Mutating a minibinder against the Dictyostelium myosin regulatory light chain

The binder covers a largely helical surface on the myosin regulatory light chain of Dictyostelium discoideum, where a hydrophobic patch rich in leucine and phenylalanine is bordered by a loop and several acidic side chains. All structures and outcomes here come from a computational prediction, not a measurement, and real binding may differ.

Target sequence: MASTKRRLNREESSVVLGEEQVAELKEAFELFDKDRTGFIKKDALKTTCKQFGVFVMEDQLDAMFAEADTTKSGAIGFPEFMSMMSRRMKQTSNEQILMNAFKTFDPEGNGYILTKDLSKALTTLGDKLTEAELQELLSISENEQKQVKYDLFVNTLFSKK

Starting binder, 63 residues: MTEIQRKKKRLQFLILFAIFDAFLMYSFAESNPNIKKQYTKAQIKLIKFYVRYLREEKKERAQ

This is the structural model for those sequences.
């Protein structure tokens, strides 16, 4: 068997869960199911959203649950969680997810973000980056005009070696 | 704490963020400013995760 980490995009068209992916999804499930009931209840989902700084209106919470709760029991078991996450993971690669995150700060599509703006965002919210952490990003991606060329950071992180 | 445990926690954050990204995309079509702000906060956390992940990868290679 060739390396499990390299396959053609054809694998995107099937629901394929490797042993590594199943283990990762179980760990993620346990973040939502802290009481180890085997199910994610709406209250647990709401609490976890708050921990990540996501404010969810009750109607949105209901919609999220309706998509995942195929049994209509008011709780999401691990099979439903895996099914939902599998669909989402197939839609977008981790590289594209990170690119999209940077693009939130570059709506015009210029390919850069002013260092001032990005640094402020990264050092004022929640668990703030330290200066050393910020310099890791800037050393890879900042140009002479104090602009962060974020494709350089993304390419460094996901480069083929 | 071991570097394997750190990677595990950071991967859990990535998976959790992918869930929230999917749900926020469905809600984003409603044009709610608070949802937009929450989406932006989630994107900031993702960028921070990958900055820290790169630093941990460099530390691992140095050992």
């Amino acid at each position: 068997m060739a390396s499990t980490k390299r396959r053609l995009n054809r694998e995107e068209s099937s629901v394929v869960l490797g042993e590594e992916q199943v283990a990762e999804l179980k760990e993620a499930f346990e973040l939502f199911d802290k009481d180890r009931t085997g199910f994610i209840k709406k209250d647990a989902l709401k609490t976890t959203c708050k921990q990540f700084g996501v404010f969810v209106m009750e109607d949105q919470l209901d919609a999220m649950f309706a998509e995942a709760d195929t049994t209509k029991s008011g709780a999401i078991g691990f099979p439903e969680f895996m099914s939902m996450m599998s669909r989402r993971m197939k839609q977008t690669s981790n590289e594209q997810i990170l690119m999209n995150a940077f693009k939130t700060f570059d709506p015009e599509g210029n390919g850069y973000i002013l260092t001032k703006d990005l640094s402020k965002a990264l050092t004022t919210l929640g668990d703030k980056l330290t200066e050393a952490e910020l310099q890791e990003l800037l050393s890879i991606s900042e140009n002479e005009q104090k602009q962060v060329k974020y494709d350089l950071f993304v390419n460094t992180l996901f480069s083929k070696k | 704490m071991t570097e394997i445990q750190r990677k595990k926690k950071r991967l859990q954050f990535l998976i959790l963020f992918a869930i929230f990204d999917a749900f926020l995309m469905y809600s984003f079509a409603e044009s709610n400013p608070n949802i937009k702000k929450q989406y932006t906060k989630a994107q900031i956390k993702l960028i921070k995760f990958y900055v820290r992940y790169l630093r941990e990868e460099k530390k691992e290679r140095a050992q």

At the start, the binder's second helix supplies most of the interface. Its I47, Y50, V51 and L54 lie against the patch formed by target residues such as F102, L122, F153 and L157, while its R52 and K58 pair with the acidic border at D127, E133 and E136. The first helix touches target F52 through F13. Each mutant is made from, and compared with, the working design, meaning the best sequence so far. Mutated residues always belong to the binder.

Mutant 1. F13Q/D21I changes the first helix, where F13 rests on target F52 and D21 has no lasting partner. The calculation favors this mutant by a large margin, and it becomes the working design. The binder shifts position: Q13 lies against target E27, I21 meets target F32 and C49, and binder L16 and F17 join the interface, while the second helix gives up some packing. Replacing a charge, which is costly to bury, with a hydrophobic side chain plausibly lets the first helix settle in, though the two mutations are not tested apart.

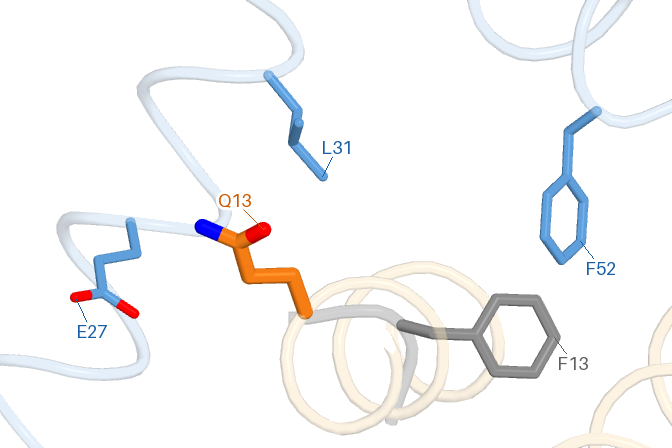
F13Q with target E27, L31 and F52, showing the old side chain in gray, the new one in orange and target residues in blue. The close-ups each come from a single predicted structure, whose polar contacts are dashed; the text goes by what most predictions agree on, which may be fewer bonds.

Mutant 2. Q43L replaces a second-helix glutamine that sits against target A101. The mutant is predicted to bind far more weakly and is dropped. The model cannot place it reliably on the target, so there are no new contacts to inspect. A need for a polar group here is a possible explanation.

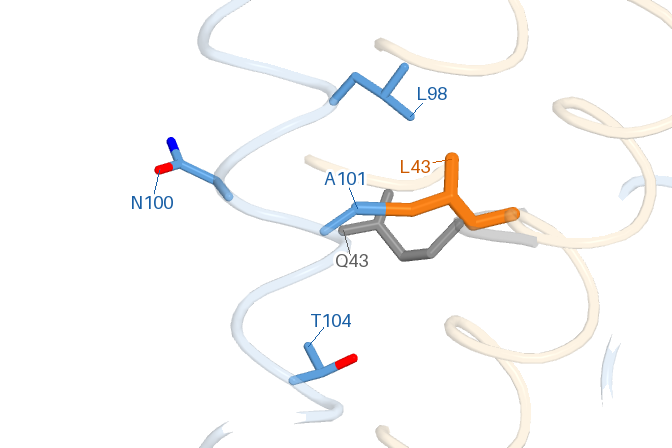
Q43L beside target L98, N100, A101 and T104.

Mutant 3. F20I/K41N alters a ring nestled among target F32, F81, M84 and M85, and a lysine that grazes target G53. By the score, the result is inferior. I20 reaches only F81 and M85, and N41 makes no persistent contact. The smaller, branched side chain probably underfills a pocket suited to phenylalanine, although a cost from K41N cannot be excluded.

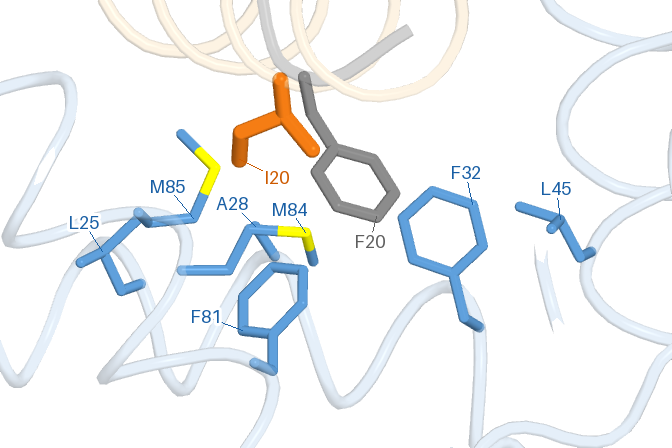
F20I among target residues including F32, F81, M84 and M85.

Mutant 4. K9A removes a first-helix lysine that forms a salt bridge with target E27. Predicted binding is about the same, and the working design keeps K9. Alanine does not engage the target, but binder Q13 gains a hydrogen bond to the E27 backbone and packing against target L31. Either these compensate, or the salt bridge is worth little, as is common for ion pairs near water.

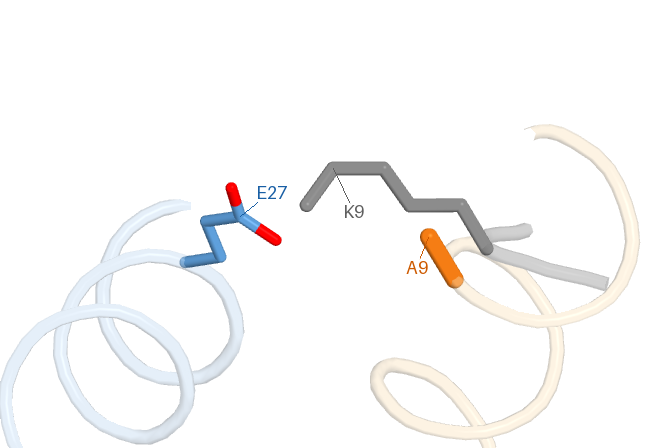
K9A next to target E27.

Mutant 5. L24M/I47L makes a conservative swap in each helix. L24 contacts target L45, M64 and M84, and I47 contacts target A101, F102 and L122. The pair is strongly disfavored by the calculation, which finds no dependable arrangement of the complex. Since both replacements are hydrophobic, side-chain shape seems to matter at one or both sites.

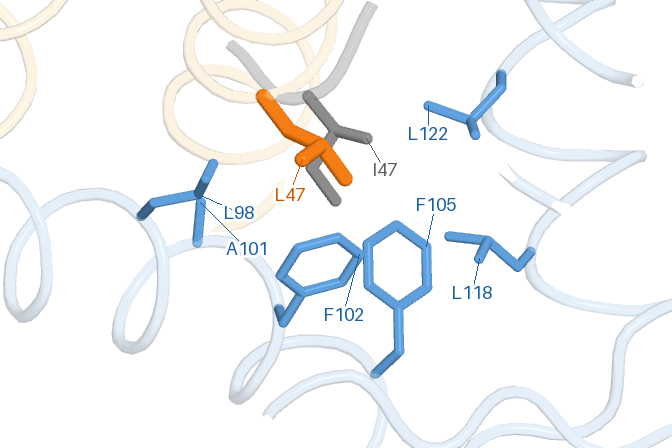
I47L with target residues including A101, F102, F105 and L122.

Mutant 6. In I35L/F49I, both on the second helix, the original side chains lean on target Q60 and F52, respectively. The score hardly moves, so neither mutation is kept. L35 and I49 retain the same partners, suggesting that these positions accept more than one hydrophobic shape.

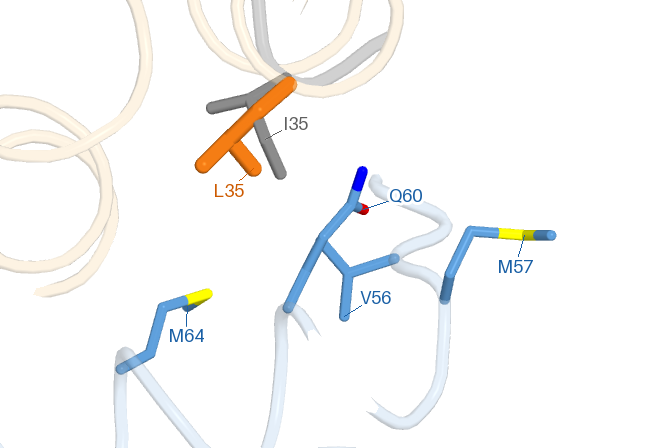
I35L near target V56, M57, Q60 and M64.

Mutant 7. Y39F/L46Y changes two lightly engaged residues of the second helix: Y39 brushes target T104, and L46 just reaches target I97 and A101. This mutant is far inferior by the score. F39 has no stable contact, whereas Y46 presses against target I97, L98 and A101. The added contacts do not explain the loss; crowding by the tyrosine and removal of the hydroxyl at position 39 are both candidates.

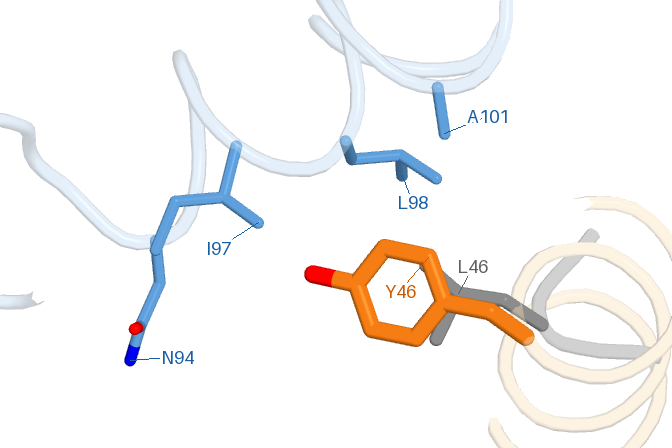
L46Y alongside target N94, I97, L98 and A101.

Mutant 8. F23L/Q38F replaces a ring lying on target M84 and R88, and a glutamine that rests on target V54 and F55 and hydrogen-bonds to the F55 backbone. Weaker binding is predicted. L23 touches target M85 and R88, while F38 contacts target F55, V56 and Q60 without the hydrogen bond. A phenyl ring cannot satisfy a polar backbone group, which may account for the decline, as may the smaller side chain at 23.

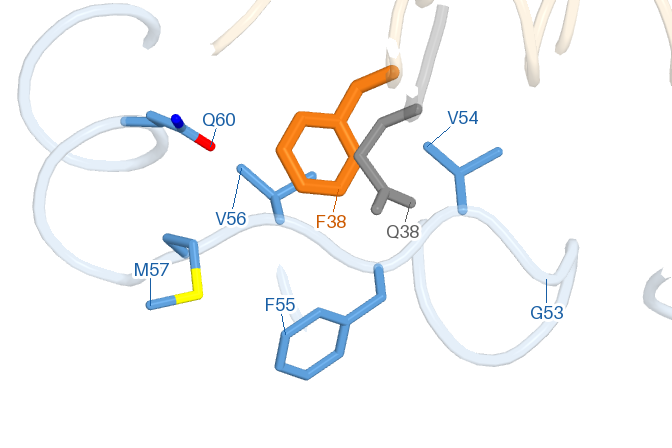
Q38F with target residues including V54, F55, V56 and Q60.

Mutant 9. R55K exchanges one basic residue for another where the second helix runs along target A132, E133 and E136. The calculation has no real preference, and R55 stays. Lysine covers the same residues, so a long, positively charged side chain appears sufficient beside this acidic stretch.

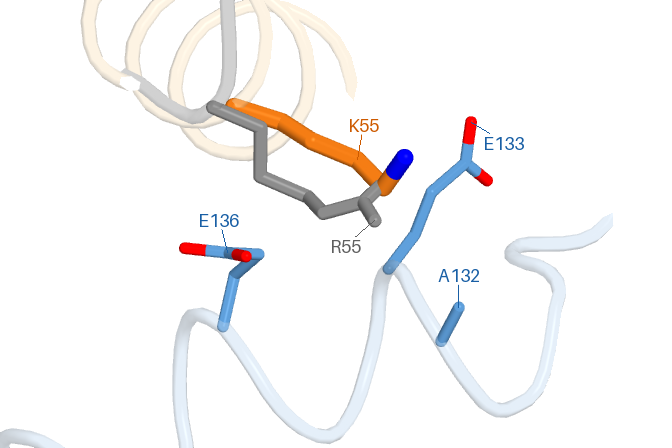
R55K beside target A132, E133 and E136.

Mutant 10. F17A trims a first-helix ring that contacts target L31, F32, T48 and F52. The mutant is predicted to bind more tightly and becomes the working design. A17 still touches F32 and F52. Elsewhere, binder I21 gains target F52, binder Q38 reaches target V56, and binder K45 forms a salt bridge with target D127. As the only mutation, F17A earns the credit; the ring probably takes up room that the rest of the binder needs to seat well.

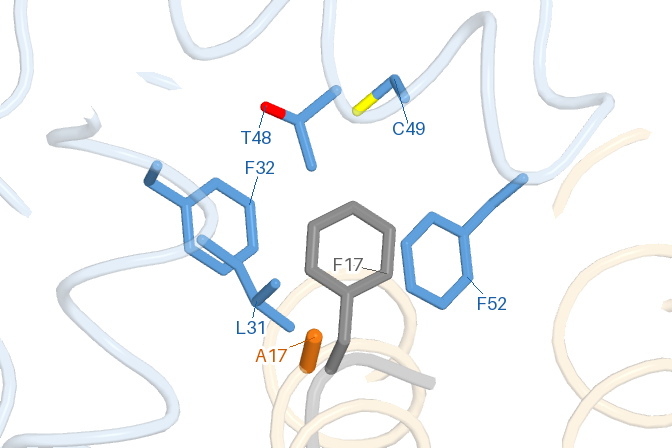
F17A among target L31, F32, T48, C49 and F52.

Mutant 11. I21L/F49Y alters an isoleucine set against target F32, C49, F52 and V54, and a phenylalanine that also touches F52. It scores about level with the working design and is not adopted. L21 keeps all those partners except V54, and Y49 stays on F52. Position 21 seems to accept either aliphatic isomer.

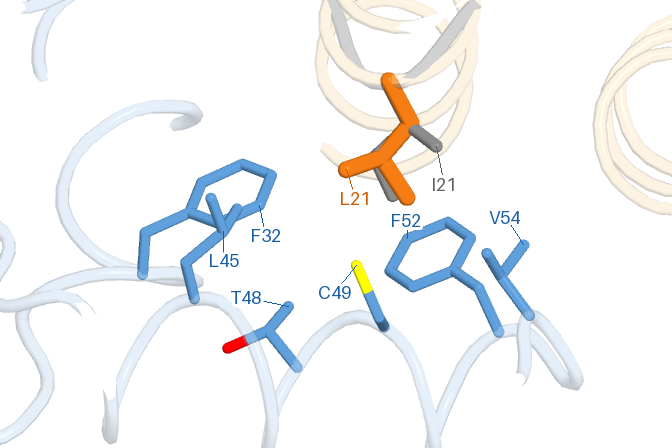
I21L with target residues including F32, C49, F52 and V54.

Mutant 12. I44S/K48Q changes the middle of the second helix. I44 lies on target F105 and L125, while K48 lies along target L122 and L129 and hydrogen-bonds to the backbone of G126 and D127. Predicted affinity is essentially unchanged, and the working design stands. S44 and Q48 bond to the target backbone at A121 and L122, respectively, and Q48 still touches L129. These new polar contacts may offset those given up.

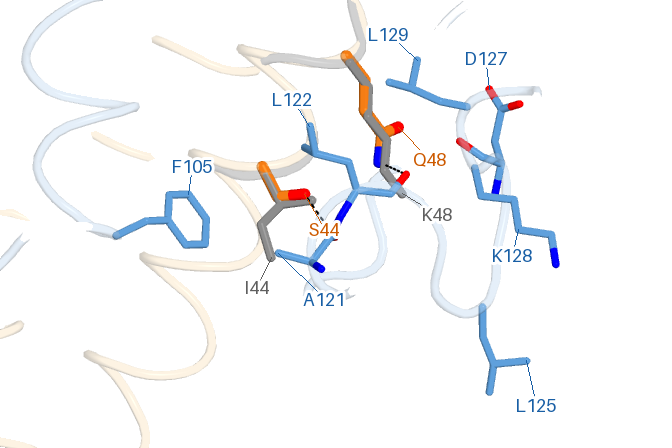
I44S and K48Q with target residues including F105, A121, L122 and L129.

Mutant 13. F28K/N32L replaces a first-helix ring resting on target A63 and E67, and a loop asparagine that skims target Q60. The calculation neither favors nor disfavors the pair, which is left behind. K28 only grazes A63, and L32 finds no regular partner. The ring's packing at this edge apparently contributes little.

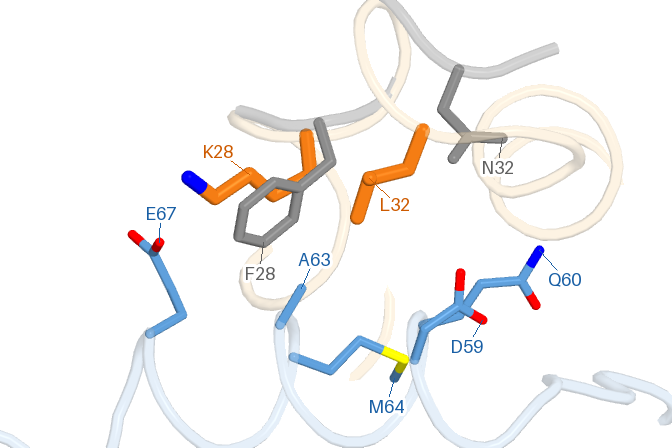
F28K and N32L near target D59, Q60, A63, M64 and E67.

Mutant 14. S27P puts proline late in the first helix, where serine makes only glancing contact with target E67. The score is much the same, and serine is retained. P27 touches E67 just as lightly. Proline usually disrupts helices, so its tolerance here may reflect how close it lies to the connecting loop.

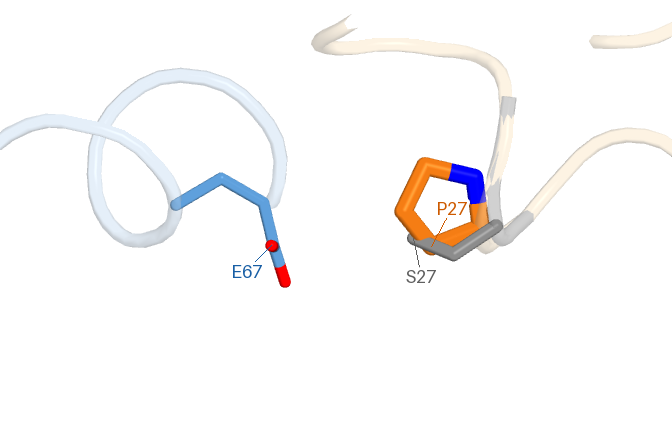
S27P next to target E67.

Mutant 15. K48H/R61V changes the lysine that contacts target L122, L129 and the G126 and D127 backbone, plus an arginine that scarcely reaches target K161. No clear change in binding is predicted, and neither mutation goes forward. H48 hydrogen-bonds to the L122 backbone and rests against target L122, K128 and L129, while V61 stays free. Like glutamine, histidine seems able to supply the mix of packing and backbone bonding found here.

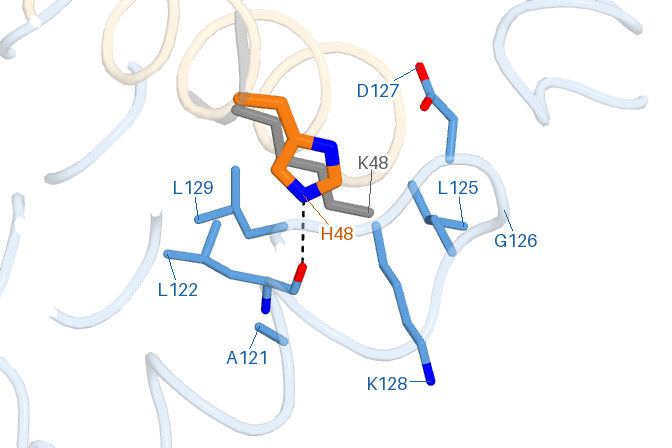
K48H with target residues including L122, D127, K128 and L129.

Mutant 16. A22L/Y26E changes two first-helix residues, neither in sustained contact with the target. The mutant is superior by the score and takes over as the working design. E26 forms a salt bridge with target R88, L22 lightly touches target I97, and binder Q43 gains a hydrogen bond to target T104. Charge pairing is a likely contributor, but its effect cannot be separated from that of the leucine.

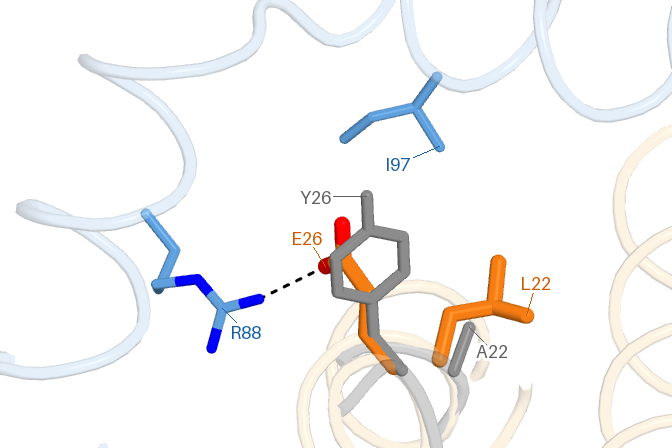
Y26E and A22L with target R88 and I97.

Mutant 17. Q43E/K45S alters the glutamine that touches target A101 and bonds to T104, and the lysine that lies on target F52 and pairs with D127. The calculation rates it about equal, so the working design is unchanged. E43 preserves the glutamine's contacts, while S45 trades the salt bridge for a hydrogen bond to the F52 backbone. Alongside Q43L, this suggests that position 43 needs a polar tip, whether neutral or acidic.

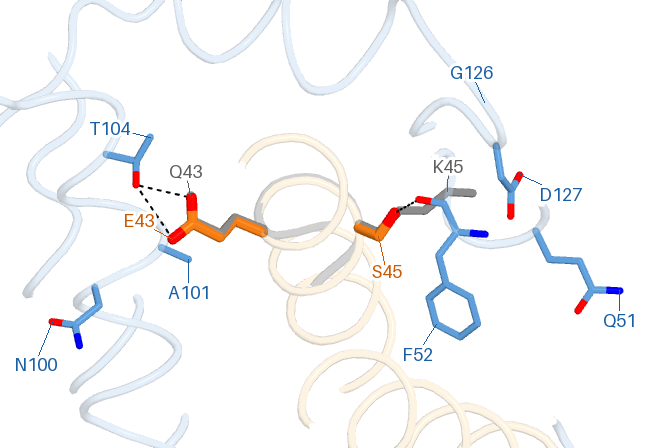
Q43E and K45S with target residues including F52, A101, T104 and D127.

Mutant 18. A17Y/M25I replaces the alanine facing target F32 and F52, and a methionine spanning target V54 and M64. The calculation disfavors it. Y17 takes up the contacts that phenylalanine had, I25 keeps only M64, and binder F20 and I21 lose target A68 and C49, respectively. This fits the idea that bulk at 17 hinders neighboring packing, though M25I may share the blame.

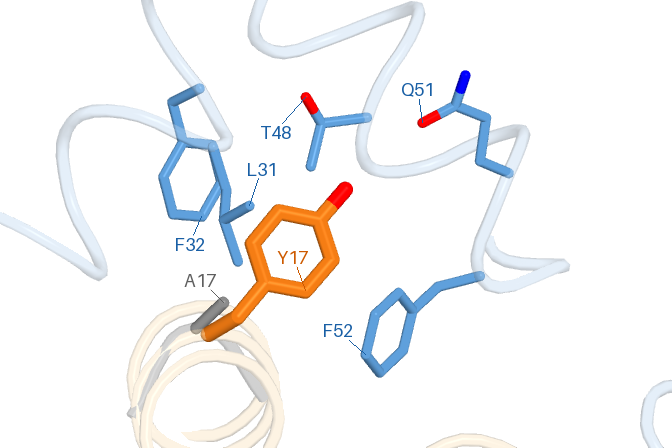
A17Y among target L31, F32, T48, Q51 and F52.

Mutant 19. I44K/R52H changes an isoleucine now lying on target F105 and A121, and an arginine that forms salt bridges with target D127 and E133 and bonds to the D127 and K128 backbone. The mutant is expected to bind more weakly. K44 keeps the isoleucine's partners. H52 rests on the target loop and retains the D127 backbone bond, but the salt bridges disappear. Their loss is a plausible cause, as is placing a lysine charge against F105.

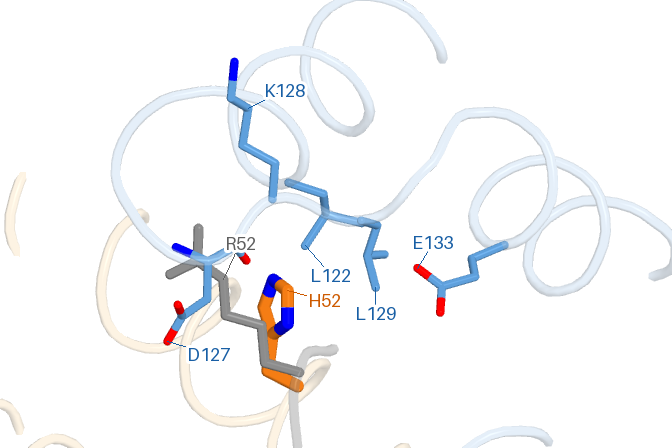
R52H beside target L122, D127, K128, L129 and E133.

The best design overall is mutant 16, which carries F13Q/F17A/D21I/A22L/Y26E and is predicted to bind far more tightly than the starting binder.

Final sequence: MTEIQRKKKRLQQLILAAIFILFLMESFAESNPNIKKQYTKAQIKLIKFYVRYLREEKKERAQ

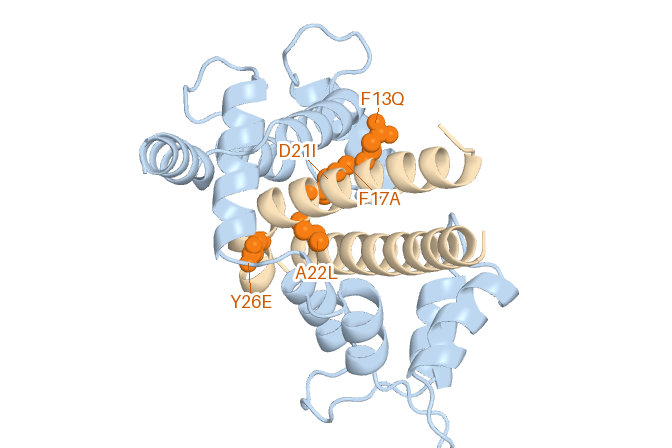
The whole final complex, with the target in pale blue, the binder in pale orange and side chains that differ from the start as orange spheres.

The predictions favor a binder that engages this target with both helices. On the first, they favor hydrophobic residues facing the surface around target F32, F52 and M84: a small alanine at 17, phenylalanine at 20, and isoleucine or leucine at 21, supported by binder F23, L24 and M25. Glutamine at 13, leucine at 22 and a glutamate at 26 opposite target R88 belong to favored pairs, though none is tested alone.

On the second helix, binder I47, Y50, V51 and L54 cover the other hydrophobic patch, the last three untested by mutation. Around them, the predictions favor hydrogen-bonding side chains at 38 and 43 and arginine at 52, facing target D127 and E133. Position 48 accepts lysine, glutamine or histidine, and positions 9, 27, 28, 32, 35, 45, 49, 55 and 61 tolerate the replacements tried.

The clearest things to avoid are an aromatic ring at 17 and leucine at 43. Paired mutations also argue for caution in shrinking the rings at 20 and 23, reshaping L24 or I47, and combining F39 with Y46. In these calculations, a side chain that lets its neighbors fit can be worth more than one that touches more of the target.